Researcher: The target is phosphoribosyl-AMP cyclohydrolase from Hyphomicrobiales.

Target sequence: MTETIETTRSFEPRFSPDGLIPAIVTDRRTGDVLMFAYMNKEALDETIASGIAHFWSRSRGKLWKKGEESGNLLQVADIRTDCDQDVVWLAADVQGDGVACHTGARSCFYRRVVQRPSGEPALEFADLPSPKETSK

Starting nanobody: QVQLQESGGGLVQAGGSLRLSCAASGSIFSLLSMGWYRQAPGKQRELVAVINGEILLYADSVKGRFTISRDNAKNTVYLQMDSLRPEDTAVYYCNAYDRVRPGYQYWGQGTQVTVSS

Structure prediction before any mutation:
């Protein structure tokens, strides 16, 4: 019997030819998507070693520790991978001010794609609400 | 409140072996991971090998040649370095991440490893 990538119990992350794997980050409390970024092997290893999300900056060509300057670190509570192990999913607690985006938004997905009355696609600013704002 | 003490560095010929040790003392139950980073002159410090619970992490450049292990009774991690190459020359630092303070690190003072050709 031959194990496949979908049936193995080994963590065998499949990096692209450029040495990258996509990472989806969600808020552990709400499941909201906070950001999307890329990891190389070093970033993934450092994330596992530290429990703090690290990514690879394609534009700067270097490792970056998310939230290091702002204090808005992403403390990783859970790591999952998809069926063929070519994406990782981080469920995280956002530290500090509770914002995951460098723009100050809670989520980097702070704009909705909408259609203007003229018919063209446009963006509407609509950040995801903080869990504190939604609690009674 | 955690102290890390490295030992075992030195000069070795290419193809040779060394074993590094790092003893942890103090509030050791607060540790998430322990391991080794290295820094060659003019380069950034890089992860070499880390143990986090049952998870073993290795840099690609050392995989298959280096083995990290732990002696829980002594609170010590070891780095067995086989098939050493001149590019492994660096100061090797013991590192531990704190479990309670996210992202907080403890560092040893470092031990020199020099691999001659």
């Amino acid at each position: 019997m031959t194990e496949t990538i979908e049936t193995t119990r080994s963590f065998e992350p499949r990096f692209s030819p450029d040495g990258l794997i996509p990472a989806i980050v969600t808020d552990r409390r709400t499941g909201d998507v906070l950001m999307f970024a890329y990891m190389n092997k070093e970033a993934l290893d450092e994330t596992i070693a530290s429990g703090i999300a690290h990514f690879w900056s394609r534009s700067r060509g270097k490792l970056w520790k998310k939230g290091e300057e702002s204090g808005n670190l992403l403390q990783v509570a859970d790591i999952r991978t998809d069926c063929d192990q070519d994406v990782v999913w981080l469920a995280a607690d956002v530290q500090g001010d509770g914002v995951a985006c460098h723009t100050g938004a809670r989520s980097c997905f702070y704009r909705r794609v909408v259609q203007r009355p003229s018919g063209e696609p446009a963006l509407e600013f609509a950040d995801l609400p903080s869990p504190k704002e939604t609690s009674k | 409140q955690v102290q890390l003490q490295e030992s075992g560095g030195g000069l070795v010929q290419a193809g040779g072996s060394l074993r590094l040790s790092c003893a942890a003392s103090g509030s050791i139950f607060s540790l998430l991971s322990m391991g080794w980073y290295r820094q060659a002159p003019g380069k950034q410090r890089e992860l070499v090998a880390v143990i986090n619970g049952e998870i073993l992490l290795y840099a690609d450049s050392v995989k298959g040649r280096f083995t990290i292990s732990r002696d829980n009774a002594k609170n010590t991690v070891y780095l067995q370095m086989d098939s050493l190459r001149p590019e492994d020359t660096a100061v090797y630092y013991c590192n531990a991440y704190d479990r309670v303070r996210p992202g907080y690190q403890y560092w040893g003072q470092g031990t020199q490893v020099t691999v001659s050709s």

Modeller: All structures and binding outcomes here are computed from models of the complex, not measured.

Researcher: Numbering sequentially along each chain, what do N52->M in the nanobody's CDR2 and P102->H in CDR3 do?

Modeller: They are predicted to weaken binding greatly. N52 hydrogen-bonds to the backbone of target I48, which methionine cannot mimic, and P102 rests against target Q75. The variant has no reliable placement, so its contacts are unknown.

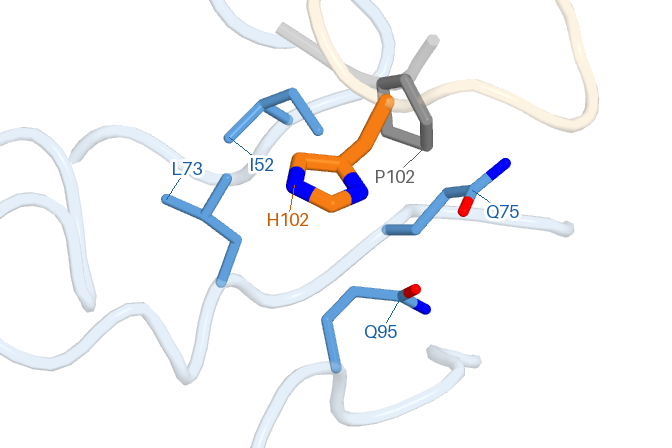
P102->H near target I52, L73, Q75 and Q95, with the old side chain gray, the new one orange and target residues blue. Only one of the repeated predictions is pictured each time, with dashes for its possible hydrogen bonds; a bond that most other predictions lack is treated as absent in the text.

Researcher: From the starting design again, what about L32->S in CDR1 and Y58->F in CDR2?

Modeller: The predicted effect is strongly negative, with no dependable binding mode. Serine may be too small and polar to replace L32 against target S50. Y58 bonds to target K41 through its backbone, which phenylalanine shares.

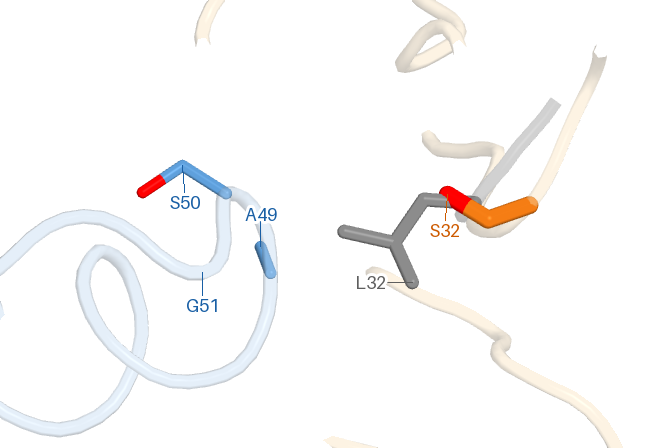
L32->S, overlaid on the earlier pose, near target A49, S50 and G51.

Researcher: And Y97->R with P102->L, both in CDR3?

Modeller: This pair is expected to enhance affinity. Arginine turns tyrosine's hydrogen bond with target E46 into a salt bridge and still lies against target A49 and S50. Leucine reaches beyond Q75 to target I52, L73 and Q95, a partly nonpolar loop and strand surface. These gains probably outweigh the framework contacts that disappear, Y37 with target E46 and L47 with target D45. Both mutations carry forward into the best design so far.

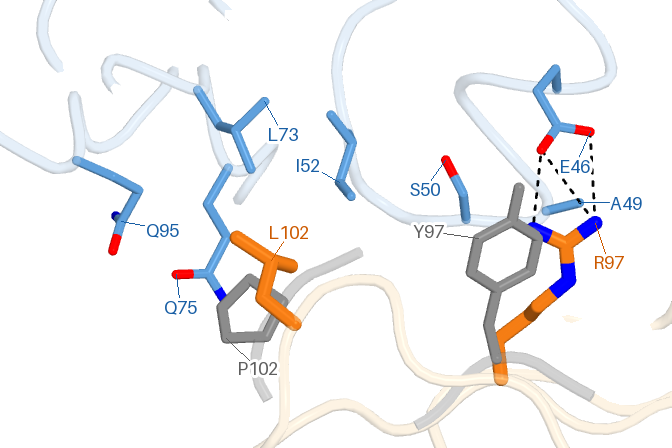
P102->L and Y97->R among target E46, A49, S50, I52, L73, Q75 and Q95.

Researcher: Building on that, what follows from L32->I and, in CDR2, L57->F?

Modeller: They are predicted to destabilize the complex severely, leaving its arrangement uncertain. L32 sits against target S50, and L57 against D45 and I48 of the same helix. Both sites stay hydrophobic, so the earlier branch or the bulky ring may be a poor fit.

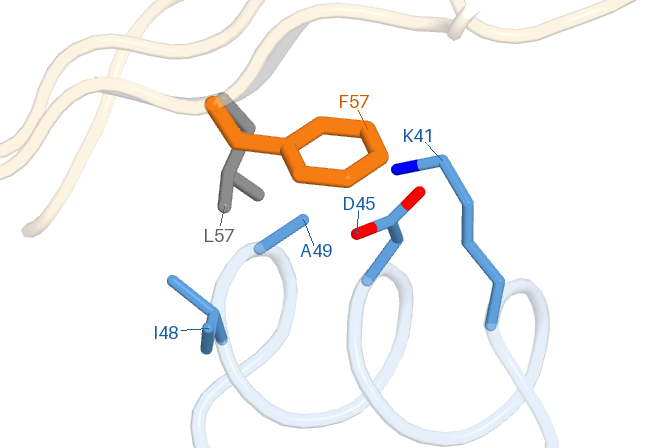
L57->F, overlaid on the earlier pose, near target K41, D45, I48 and A49.

Researcher: Suppose the step is L32->T with R97->T.

Modeller: Affinity is expected to fall sharply, and no trustworthy pose emerges. Threonine is shorter than the leucine touching target S50, and lacks arginine's reach and charge for target E46. Either loss could matter.

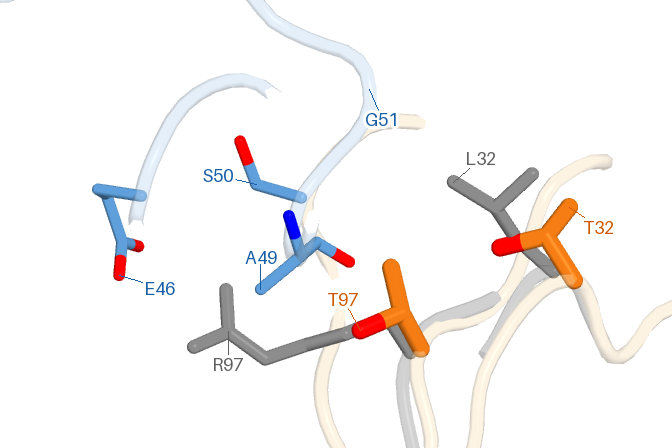
R97->T and L32->T, overlaid on the earlier pose, near target E46, A49, S50 and G51.

Researcher: How about L57->I with R99->K in CDR3?

Modeller: That is predicted to strengthen binding. Isoleucine meets target D45 and I48 as leucine does, and lysine, like arginine, only grazes target Q75. A snugger fit on the helix is possible, but the unchanged contacts don't explain the gain. Both mutations join the best design so far.

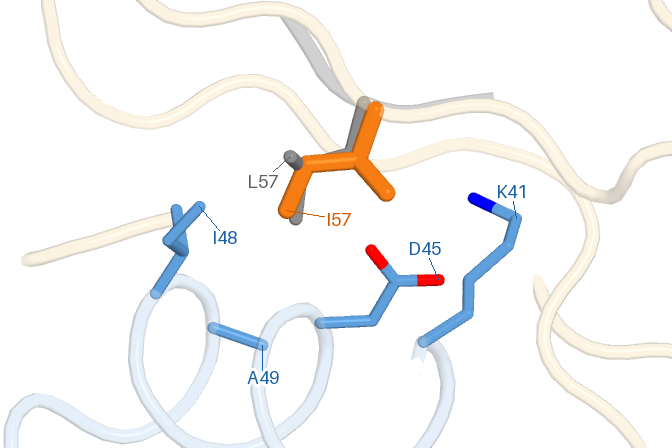
L57->I beside target K41, D45, I48 and A49.

Researcher: What happens with I28->V and L31->I in CDR1?

Modeller: The predicted effect is positive, so both are kept. Neither position touches the target consistently, before or after. They might adjust the loop that presents the nanobody's L32 and S33, though the contacts offer no evidence.

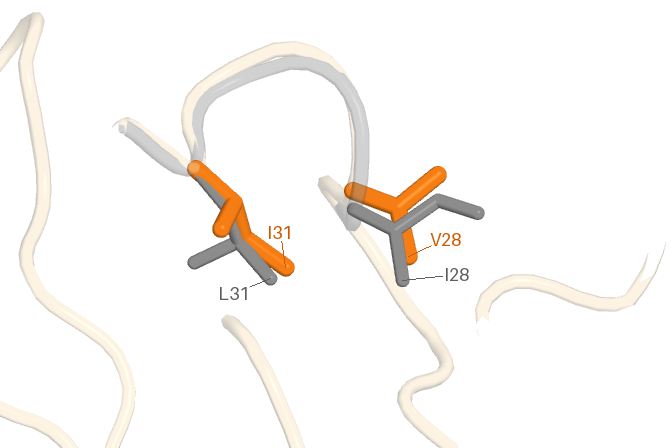
I28->V and L31->I, with no target residue close enough to be drawn.

Researcher: Next, N52->W with L102->P?

Modeller: A large loss of affinity is expected, and the nanobody finds no convincing position. Bulky tryptophan replaces a compact hydrogen-bond partner for the backbone of target I48. Proline probably gives up leucine's reach to target I52, L73 and Q95.

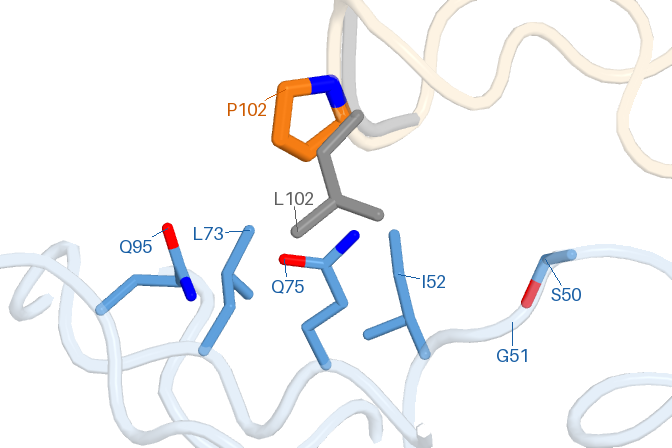
L102->P, overlaid on the earlier pose, near target S50, G51, I52, L73, Q75 and Q95.

Researcher: And N52->V alongside Y58->F?

Modeller: Binding is predicted to weaken drastically, again without a reliable pose. Valine is near asparagine's size but cannot hydrogen-bond to target I48. Every replacement of N52 so far fares badly, suggesting its amide matters. However, each has a companion mutation, and Y58->F, beside target K41, also appears in an earlier large loss.

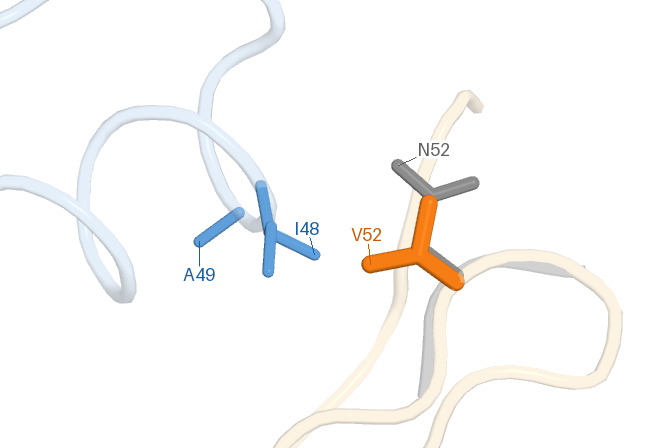
N52->V, overlaid on the earlier pose, near target I48 and A49.

Researcher: What about S33->A in CDR1 with V50->F in CDR2?

Modeller: They are predicted to destabilize the complex greatly, leaving the binding mode unresolved. Both original residues touch target A49, and S33 also hydrogen-bonds to its backbone. Alanine removes that hydroxyl, while phenylalanine may be too large for such a close approach to the helix.

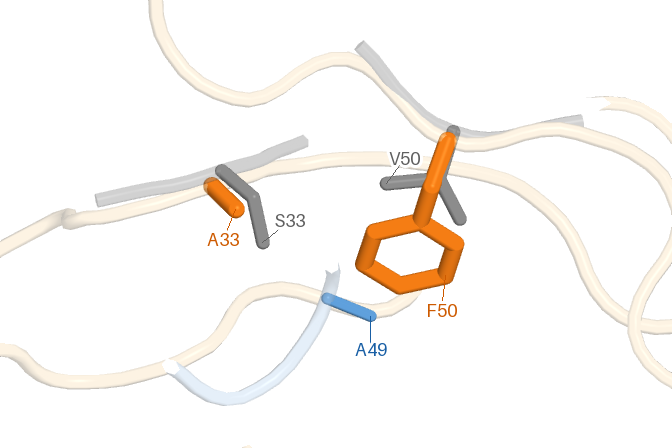
S33->A and V50->F next to target A49.

Researcher: How does Y58->G fare with G103->E in CDR3?

Modeller: The predicted effect is heavily negative, and the placement is unreliable. Glycine could loosen the backbone that bonds to target K41. Glutamate adds bulk and charge where G103 just brushes hydrophobic target I52, and may restrict the loop's shape.

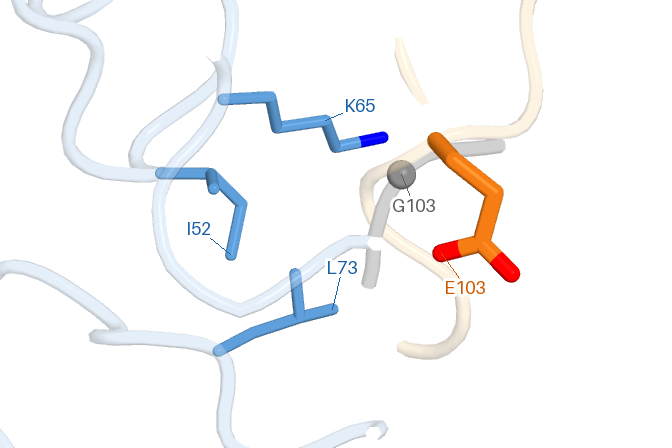
G103->E near target I52, K65 and L73.

Researcher: Then K99->R with L102->F?

Modeller: This step is expected to reduce affinity substantially. Position 99 still only skims target Q75. Phenylalanine keeps target Q75 and Q95 but loses I52 and L73, and the nanobody's S33 stops packing against target A49. I infer that the flat ring suits the nonpolar patch less well than leucine, though K99->R may contribute.

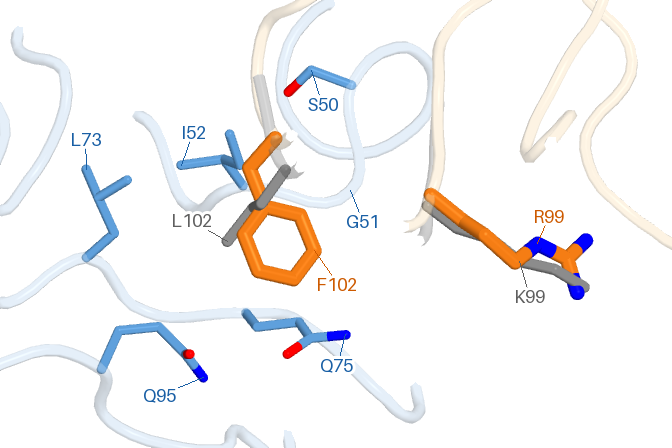
L102->F and K99->R, with target S50, G51, I52, L73, Q75 and Q95.

Researcher: What if I57->L and R97->Y restore those starting residues?

Modeller: Predicted binding becomes much weaker. Leucine adds target A49 to its contacts with D45 and I48. Tyrosine keeps target A49 and S50, and framework Y37 regains its hydrogen bond to target E46, but the salt bridge becomes a neutral hydrogen bond. Extra contacts apparently don't make up for the charge pair, although the reversal at 57 could also be costly.

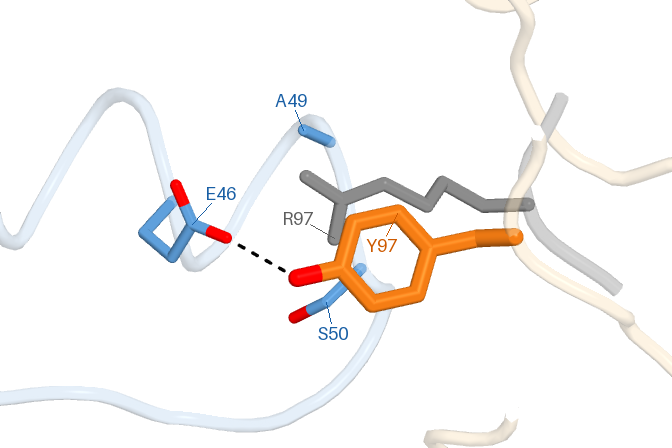
R97->Y beside target E46, A49 and S50.

Researcher: And V50->I with I57->N?

Modeller: Affinity is expected to drop steeply, with no credible pose. Isoleucine may crowd target A49 where valine fits. Asparagine puts a polar amide where I57 covers target I48 and D45, probably sacrificing hydrophobic packing.

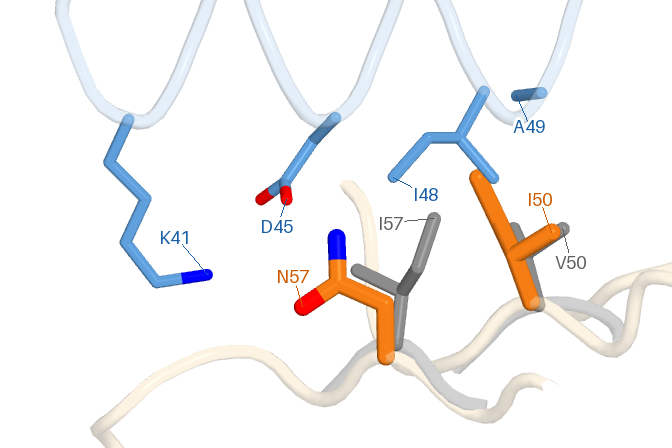
I57->N and V50->I, overlaid on the earlier pose, near target K41, D45, I48 and A49.

Researcher: What do R97->K and G103->W give?

Modeller: The complex is predicted to be far less stable, and its geometry is uncertain. Lysine keeps the charge but lacks arginine's broad, forked group for pairing with target E46. Tryptophan may not fit glycine's place near target I52. That alone could explain the result, so lysine's suitability stays open.

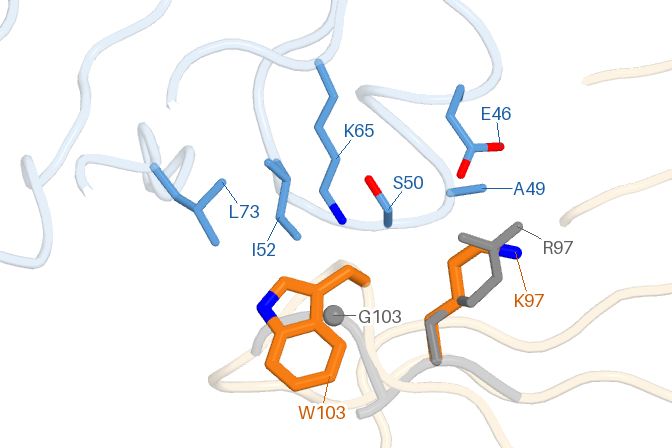
G103->W and R97->K, overlaid on the earlier pose, near target E46, A49, S50, I52, K65 and L73.

Researcher: How about S33->A with Y58->W?

Modeller: They are expected to reduce affinity. Alanine still touches target A49 but loses the hydrogen bond to its backbone, a plausible cause. Tryptophan preserves the backbone bond to target K41. Since a pose survives S33->A here, V50->F likely contributes to the larger loss in the earlier pairing.

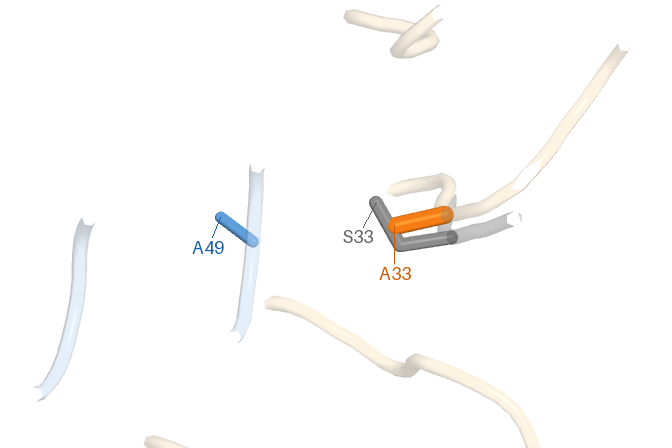
S33->A next to target A49.

Researcher: Which design comes out best overall?

Modeller: The one carrying I28->V, L31->I, L57->I, Y97->R, R99->K and P102->L. It is predicted to bind much more strongly than the start, with moderate confidence in the modelled interface.

Final sequence: QVQLQESGGGLVQAGGSLRLSCAASGSVFSILSMGWYRQAPGKQRELVAVINGEILIYADSVKGRFTISRDNAKNTVYLQMDSLRPEDTAVYYCNARDKVRLGYQYWGQGTQVTVSS

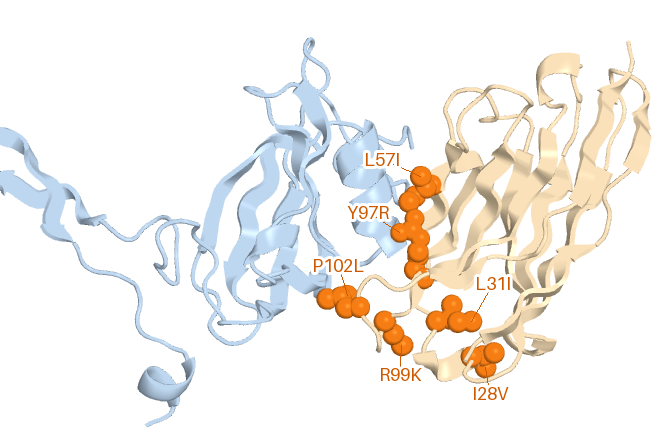
The whole final complex, with the target pale blue, the nanobody pale orange and side chains that differ from the start as orange spheres.

Researcher: So what does this target want from a binder?

Modeller: The predictions favor a close fit along the target helix from K41 to S50, extended onto the neighbouring I52 and L73 patch. On the nanobody, that means arginine at 97 to pair with target E46, and leucine at 102 to cover the patch along with Q75 and Q95. Small polar S33 and N52 bond to the backbone of target A49 and I48. Aliphatic residues supply the packing: L32 on target S50, V50 on A49, I55 on I48, and I57 on D45 and I48. The backbone of Y58 and framework D60 meet target K41.

The predictions argue against removing those hydrogen-bonding groups or the charge at 97, replacing L32 or Y58, enlarging V50 or G103, and placing aromatic or polar residues at 57 or 102. Because the mutations all come in pairs, each single preference remains an inference.